The site on this target, a TlpA disulfide reductase family protein from Archangium, poses a problem of mixed chemistry. Acidic and basic side chains crowd together on a helix and its neighboring loop, beside a less polar patch of tryptophan, glycine and valine. A binder has to cover that patch while finding partners for charges of both signs. Every structure and binding effect described here is a computed prediction, not a measurement.

The target sequence is: MVLTFWAPWCGVCKAEASTLSALQGTVGGSAHVLSVAVAYEDEEDVCRFAREHSVDYPVLLGSEELRRAYGVEQFPTTFFVSSEGRLERAAVGYTTRLGLLWRMWL

The starting antibody Fv is: VH: QVQLQQSGPELVKPGVSVKISCKASGYIFTNSQMYWVKQRPGQGLEWIGWILPYNGETKYNEKFKGKATLTADTSSSTASMQLSSLTSEDSAVYFCARQYSYYTYYWGQGTSVTVSS VL: DIVLTQSPASLAVSLGQRATISCRASESYDDDSSDYLNWYQQKPGQPPKLLIYRVSRLQSGIPARFSGSGSRTDFTLTINPVEADDVATYYCQQDYNDILTFGSGTKLEIK

A model of the two together, with the target as the first chain:
């Protein structure tokens, strides 16, 4: 599973949105893209981001506590989660679709 | 806190180029687009374009393609705009602005460019 | 492409009275993105200063005599009561797909 933390004001997150949508289509049922929006004042900011950037993968509304628990200081931050639920790797910043696929299959 | 400090006033002759800068502090410079806006004397605000310093991606208002070139230097947290082939129509105040929450912007103080013969 | 048209282009109001400034968008978005209309105040030699965001939300540090309303294509900034410090030009602004669109501007003066 790919778990990504992002913020609606983040320009790099806007650039990554299409990559995450493409990855969701590529992996099908074998893995899932899940995103967690954080560092927003109003959940409508998150909804606007999703509409404006045609987000078609799941979006969860996160909290500052959740962000800190995962140690997320920069956006976007992407974790690769095993079938057992372990956090196996993290990538900070924009990651291409090929880079995400490669990290998922290590 | 976010601060955007722009370079000082420019008085230039027609036909040359000028480069104005915007030094950012108080946020992760690479993480947000830097926007540039033109305002002629007594006129409104006009969007020029933006640059994402992370990867150098740019988007320009068609009106300013060929006139403005946006760059960013991540080591100094400085965005720059070069204006080429200056004419009197380019005499204006130019602002940099950085997006933050609610799709709103922090603004620099502006840089005056005066093109005179 | 969205054009924001403000009216009036200039406005003279007595101290203590109400000023009303209109902003009309040439189109509305297919969703509620038009609810992200901002209002800025600009004084000569200064950058724009945010007054109102998301149509009606007052920015921190801005006096409550500023208020905003509207939806879809029709938006209003109200200043009540007008004070001498309010002499400035006011702009509405929208962001759509990272394209900044500004209103034509309204200059406020005191009678």

HC and LC mark the binder's heavy and light chains, and residues without a prefix belong to the target. Numbering is sequential along each chain. In the starting model, HC CDR1 and CDR2 cover G11 and V12, HC CDR3 reaches K14, E41 and R48, and the light chain meets K14 and the charged stretch from D42 to R51. Each trial mutates the incumbent, the best design so far, and is compared with it.

## Trial 1

HC Y103K + LC Y36D + LC R54A leaves predicted binding about the same. LC Y36, in CDR1, gives up hydrogen bonds to E44 and D45, and LC R54 its salt bridges to D42 and D45. In exchange, LC D36 pairs with R48 and HC K103 with E52. The new charge pairs may offset the losses. The starting design remains the incumbent.

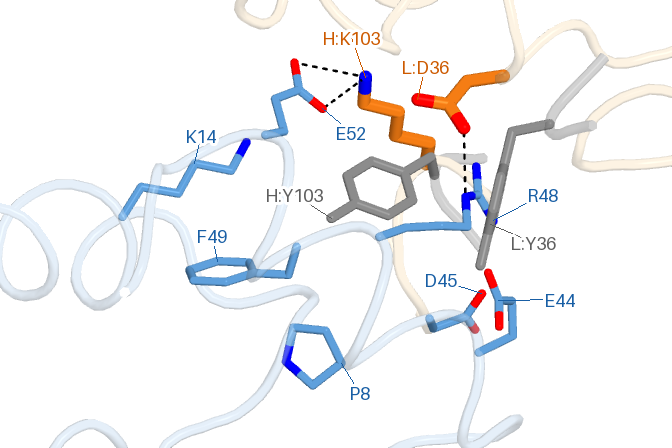
LC Y36D and HC Y103K near D45, R48 and E52, with old side chains gray, new ones orange and target residues blue. Throughout, dashed lines are the polar contacts of just the one model drawn; the text goes by what most predictions agree on, which may be fewer bonds.

## Trial 2

HC S32D + HC R98L is predicted to weaken binding. Both original residues only graze W9, and the mutant cannot be placed reliably on the target. A carboxylate may sit poorly beside the tryptophan, or the arginine may support the base of CDR3, but the contacts cannot tell us.

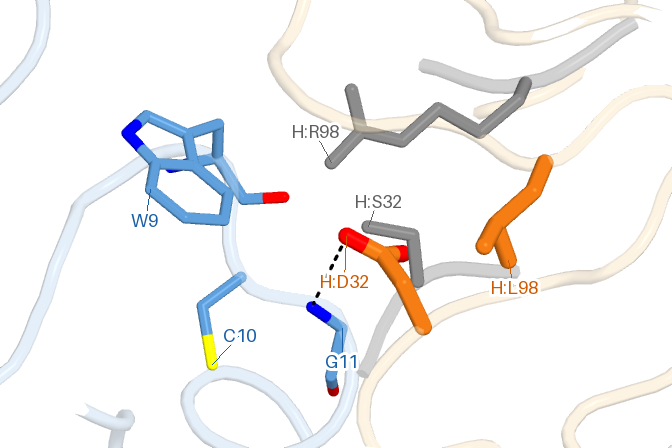
HC S32D and HC R98L with W9, C10 and G11.

## Trial 3

With HC Y100L + LC Y96F, the modelled interaction is essentially unchanged. These CDR3 positions are peripheral before and after, the first brushing W9 and the second R48 and E52, so there is probably little to lose. Neither mutation is kept.

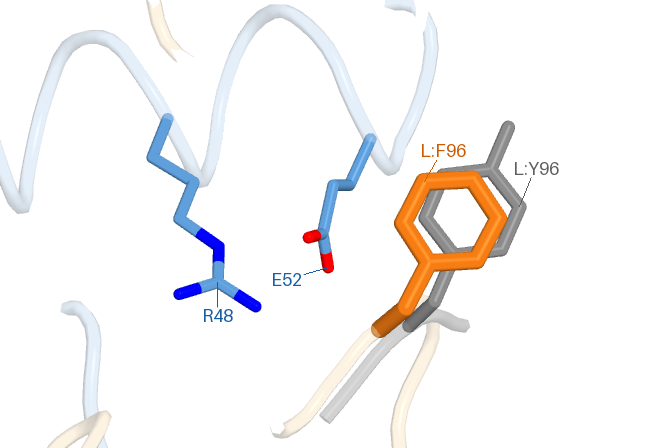
LC Y96F beside R48 and E52.

## Trial 4

For HC I28L + HC N31L + HC Y103H, the modelled interaction gets weaker. In the incumbent, HC I28 rests against Q74, HC N31 makes backbone hydrogen bonds with G11 and V12, and HC Y103 lies against R48. Leucine keeps the backbone groups but could shift the loop that presents them. With the mutant's position uncertain, that is only a guess.

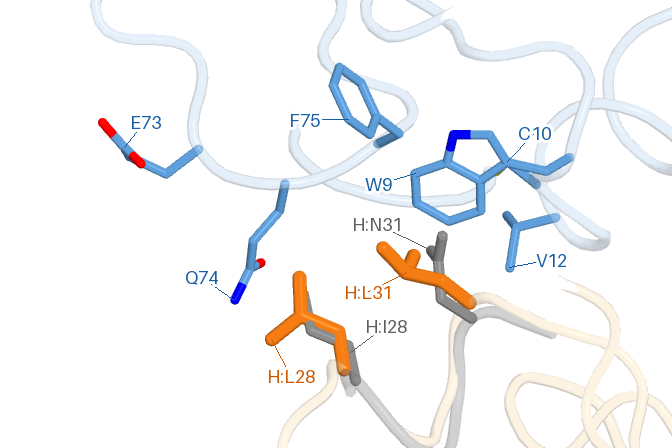
HC N31L and HC I28L near V12, Q74 and F75.

## Trial 5

HC Q99E + HC S101K + HC T104R is predicted to strengthen binding. All are in CDR3. HC E99 turns a hydrogen bond with K14 into a salt bridge and also lies against W9. HC K101 and HC R104 replace small side chains that made little or no contact, and both form salt bridges with E41. The loop now complements the charges facing it, a likely source of the gain. This becomes the incumbent.

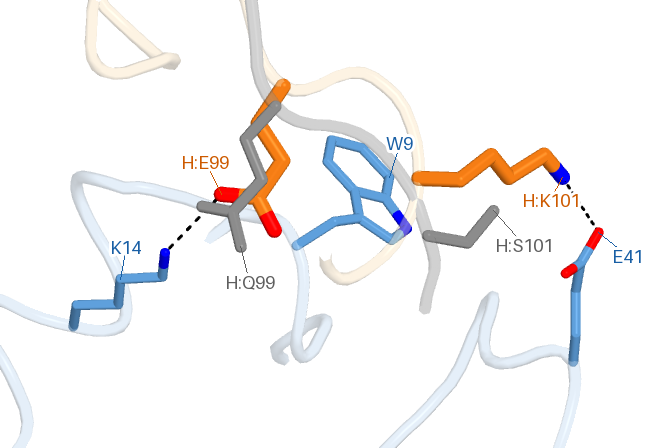
HC Q99E and HC S101K with W9, K14 and E41.

## Trial 6

With HC Q33H + LC D32Y, the modelled interaction gets stronger. In HC CDR1, the histidine trades a hydrogen bond to K14 for close contact with G11. In LC CDR1, the tyrosine finds no consistent partner in this model, but it removes a carboxylate that sat near E44. Better packing, relief of repulsion or both could be responsible, and the pair is carried forward.

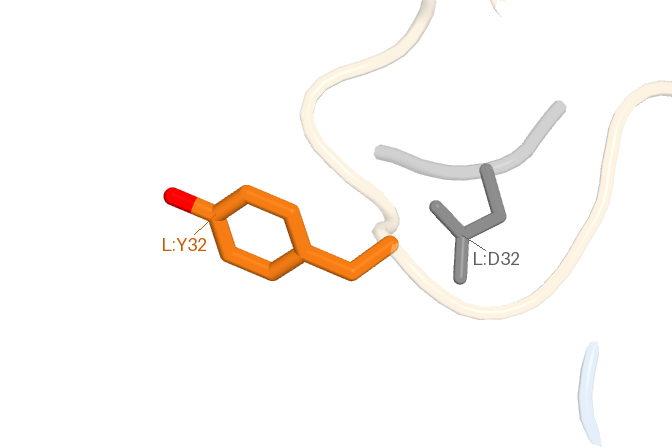
LC D32Y, with the old binder laid onto the new pose and no target residue close enough to draw.

## Trial 7

HC E99W + LC S33H is predicted to weaken binding sharply, and no dependable complex emerges. LC S33 was only at the fringe of E44 and R51, whereas HC E99 lay against W9 and paired with K14. A bulky, neutral indole cannot make that salt bridge, so it is my first suspect.

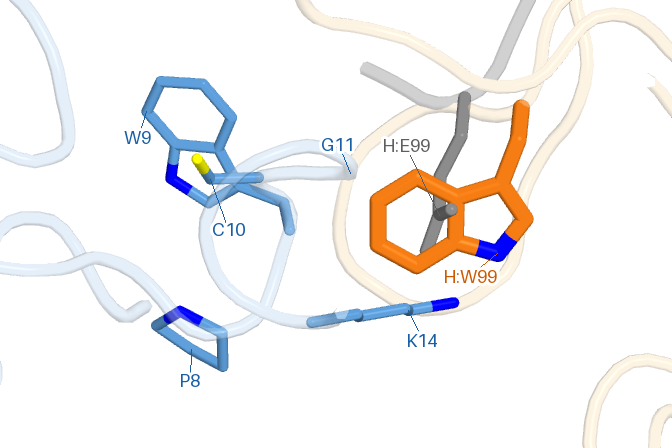
HC E99W among P8, W9, G11 and K14.

## Trial 8

After HC E57N + HC K101S + HC R104T, the modelled interaction gets much weaker. The CDR2 mutation loses only a glancing contact with A15. The others restore the starting residues and withdraw both CDR3 cations from E41. LC R57 picks up a salt bridge to that glutamate, apparently without compensating. This suggests that the cations contributed to the gain in trial 5.

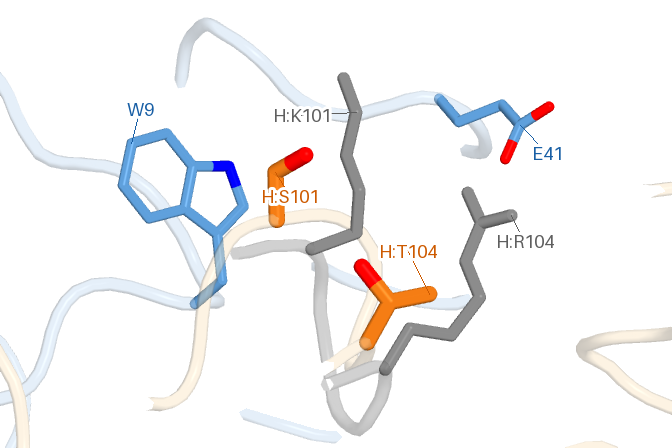
HC K101S and HC R104T with W9 and E41.

## Trial 9

HC Y54F + HC K101E is predicted to weaken binding. The CDR2 ring still covers V12 and Y94, but loses contact with G93 and, lacking a hydroxyl, the hydrogen bond to the Y94 backbone. HC E101 meanwhile puts a negative charge next to E41. Either could be costly, even though LC Y53 gains a hydrogen bond to E41.

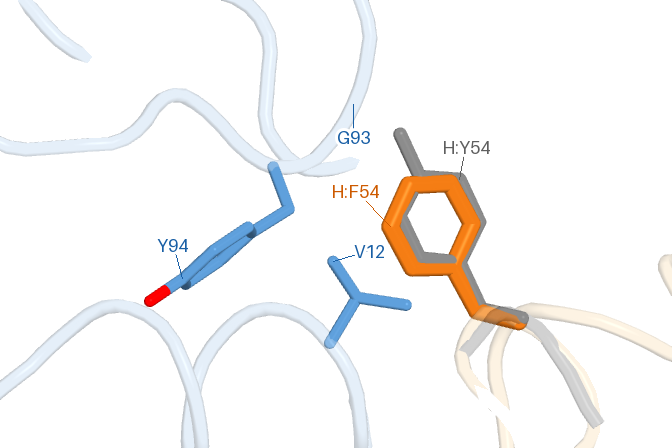
HC Y54F against V12, G93 and Y94.

## Trial 10

HC Y103R + LC Y29F makes the modelled interaction far weaker. HC Y103 lay across R48 and E52 and hydrogen-bonded to the latter, while LC Y29 only skimmed R48. The mutant has no trustworthy placement to inspect. Positive charge alone is an incomplete explanation, since HC K103 was tolerated alongside the other mutations of trial 1.

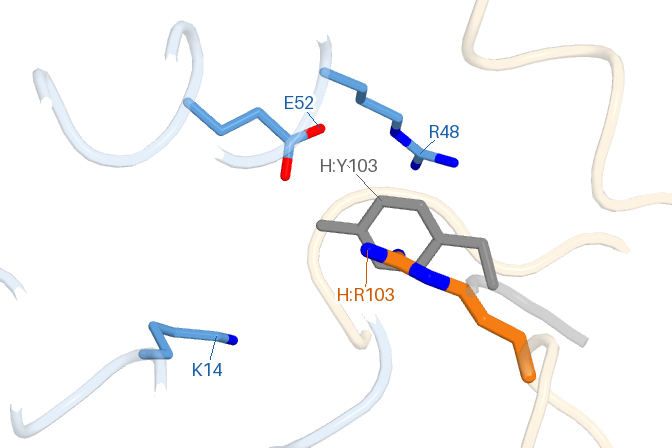
HC Y103R with K14, R48 and E52.

## Trial 11

HC S32I + LC S34A + LC R57K is predicted to strengthen binding. HC I32 sets a hydrocarbon side chain against W9, which serine hardly reached. LC A34 gives up a hydrogen bond to E44 but nestles against it, and its backbone bonds to R48. LC Y29 also settles onto R48 and E52. Closer packing seems to outweigh the salt bridge to D42 that LC K57 no longer makes. All three mutations enter the incumbent.

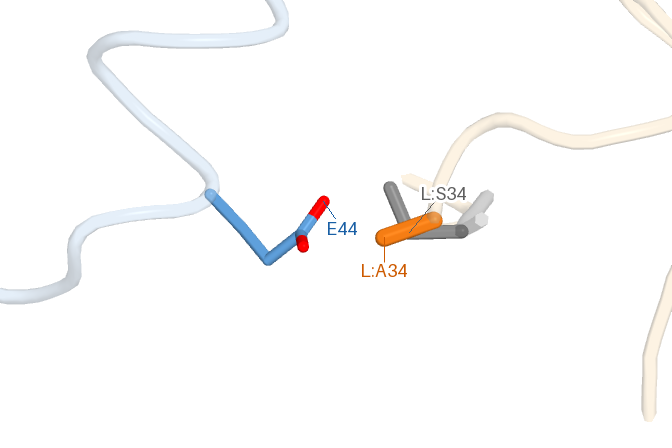
LC S34A beside E44.

## Trial 12

With HC H33Q + HC R104F + LC Y96D, the modelled interaction gets much weaker. The glutamine loosens the contact with G11, the phenylalanine abandons the salt bridge to E41, and the aspartate brings like charge close to E52. HC Y102 and HC Y103 also lose their hydrogen bonds to E52. Each mutation has a plausible cost, and they cannot be separated.

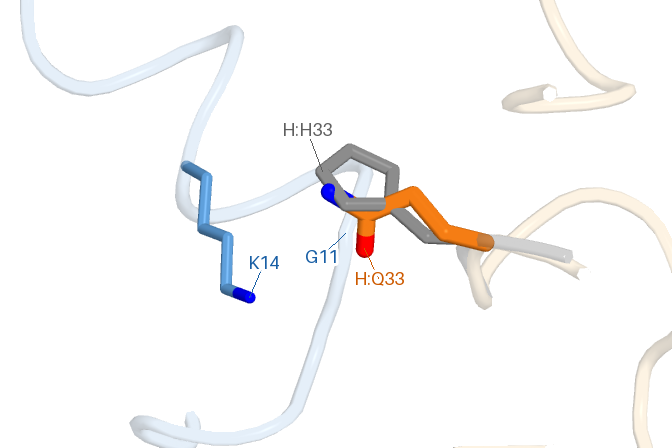
HC H33Q near G11 and K14.

## Trial 13

HC Y35R + LC Y36H is predicted to weaken binding substantially. The arginine places a positive charge beside K14, where tyrosine had made scant contact. The shorter histidine touches and hydrogen-bonds to R48, but loses the bonds to E44 and D45. Repulsion on one side of the site and lost anchoring on the other probably add up.

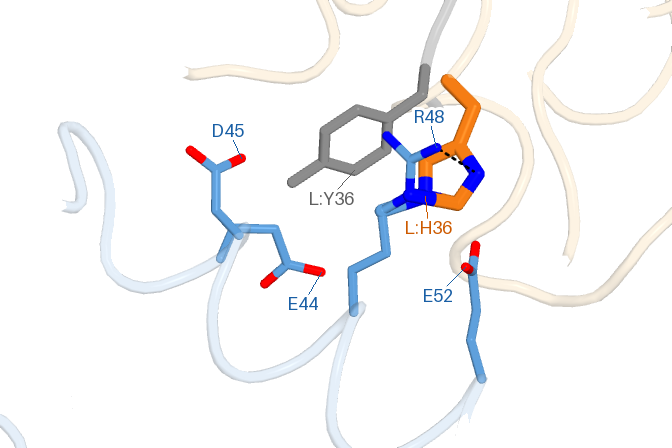
LC Y36H with E44, D45, R48 and E52.

## Trial 14

For HC L52F + LC S33I + LC Y36F, predicted binding weakens greatly and the binder's placement becomes uncertain. The mutations remove the hydroxyls with which LC S33 bonded to R51 and LC Y36 to E44 and D45. Phenylalanine may also be too large where HC L52 fitted against G11 and V12.

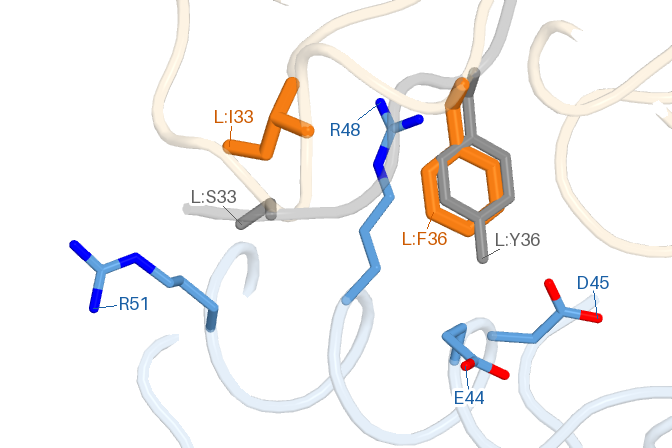
LC Y36F and LC S33I with E44, D45, R48 and R51.

## Trial 15

HC Y102P + HC R104T + LC Y36L leaves the modelled interaction far weaker, with no reliable binding geometry. HC Y102 had filled the space among P8, D45, R48 and F49, hydrogen-bonding to E52 and the F49 backbone. Proline lacks that reach and constrains the loop. The groups that paired HC R104 with E41 and LC Y36 with D45 go too, so the blame may be shared.

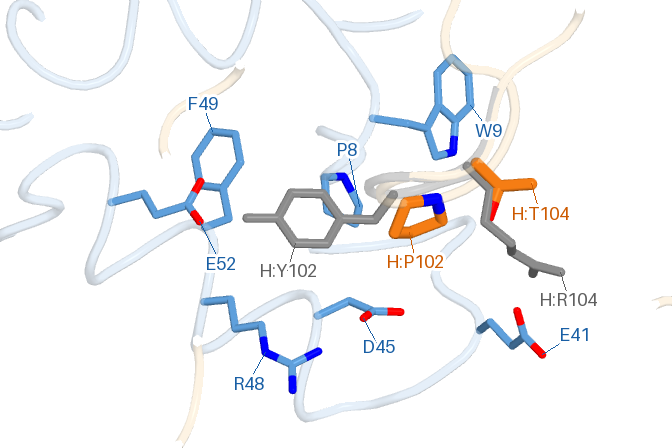
HC Y102P and HC R104T with P8, E41, D45, R48, F49 and E52.

## Trial 16

HC L52V + HC E57Y + LC Y53F is predicted to weaken binding markedly. Valine may be too short to cover G11 and V12 as leucine did. HC E57 and the framework residue LC Y53 made only marginal contact, with A15 and E41 respectively. The mutant cannot be positioned with confidence, so the cause stays open.

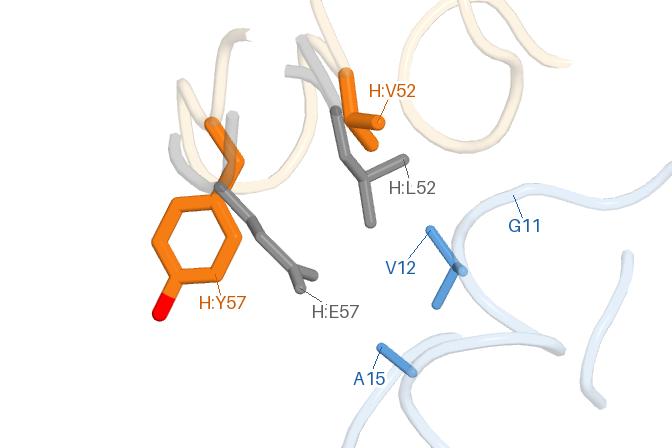
HC L52V and HC E57Y near G11, V12 and A15.

## Trial 17

With LC D30T + LC Y32F + LC Y36R, the modelled interaction gets far weaker and its geometry is doubtful. In the incumbent, LC Y32 has come to rest against R51, with LC D30 just within reach of it. Removing that acid and putting an arginine where LC Y36 met R48 could make CDR1 too positive for these target arginines.

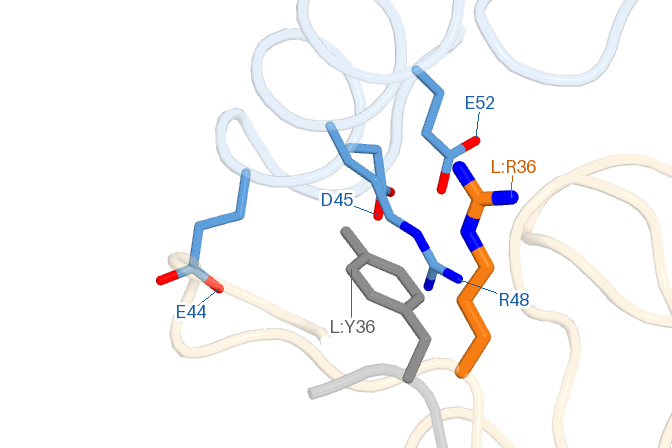
LC Y36R with E44, D45, R48 and E52.

## Trial 18

HC Y54K + HC R104K + LC D98E is predicted to weaken binding. The conservative swaps preserve their salt bridges, HC K104 to E41 and LC E98 to K14, and the glutamate adds a hydrogen bond to H53. HC K54 still touches V12 but loses Y94 altogether, which seems the likeliest cost. LC A34 also loses its backbone bond to R48.

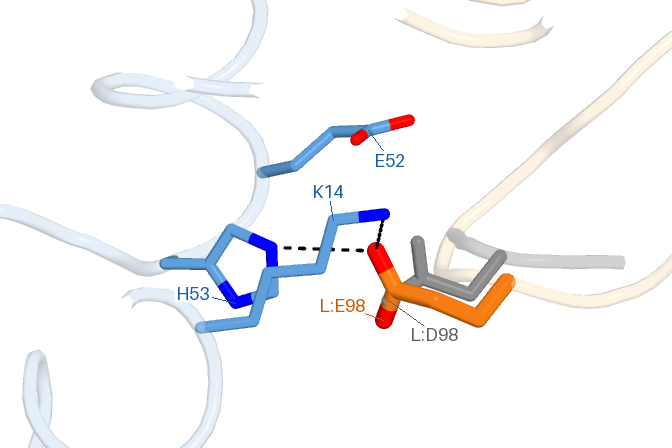
LC D98E with K14, E52 and H53.

## What the target wants

The best design is that of trial 11, which carries HC S32I + HC Q33H + HC Q99E + HC S101K + HC T104R + LC D32Y + LC S34A + LC R57K. It is predicted to bind far more strongly than the start, though its interface is modelled with only moderate confidence.

Its sequence is: VH: QVQLQQSGPELVKPGVSVKISCKASGYIFTNIHMYWVKQRPGQGLEWIGWILPYNGETKYNEKFKGKATLTADTSSSTASMQLSSLTSEDSAVYFCAREYKYYRYYWGQGTSVTVSS VL: DIVLTQSPASLAVSLGQRATISCRASESYDDYSADYLNWYQQKPGQPPKLLIYRVSKLQSGIPARFSGSGSRTDFTLTINPVEADDVATYYCQQDYNDILTFGSGTKLEIK

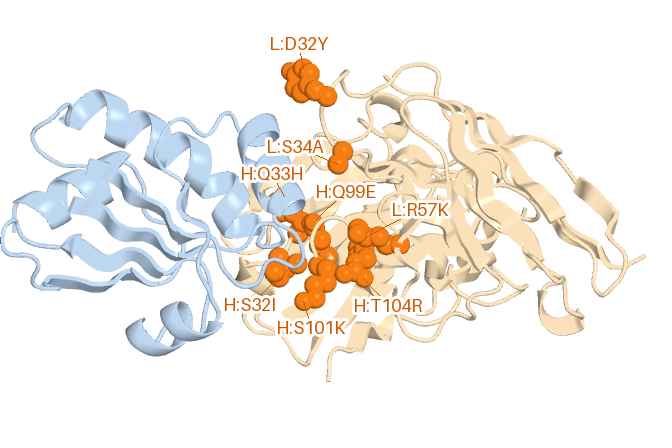
The whole final complex, with the target pale blue, the binder pale orange and side chains that differ from the start as orange spheres.

Since mutations came in groups, the preference at any one position is an inference. The predictions favor matched charges: acids at HC E99 and LC D98 for K14, and bases at HC R104 for E41 and LC R54 for D42 and D45. Over W9, G11 and V12 they favor close-fitting side chains, namely HC I32, HC H33 and HC L52.

They also favor tyrosines that both pack and hydrogen-bond: HC Y54 at Y94, HC Y102 and HC Y103 around E52, and LC Y36 at E44 and D45. The only replacement tolerated at LC Y36 was an aspartate that paired with R48, alongside other mutations. The things to avoid, by these predictions, are acids facing E41, E44 or E52, a base facing K14, resizing HC L52, and removing an anchoring hydroxyl without supplying another interaction.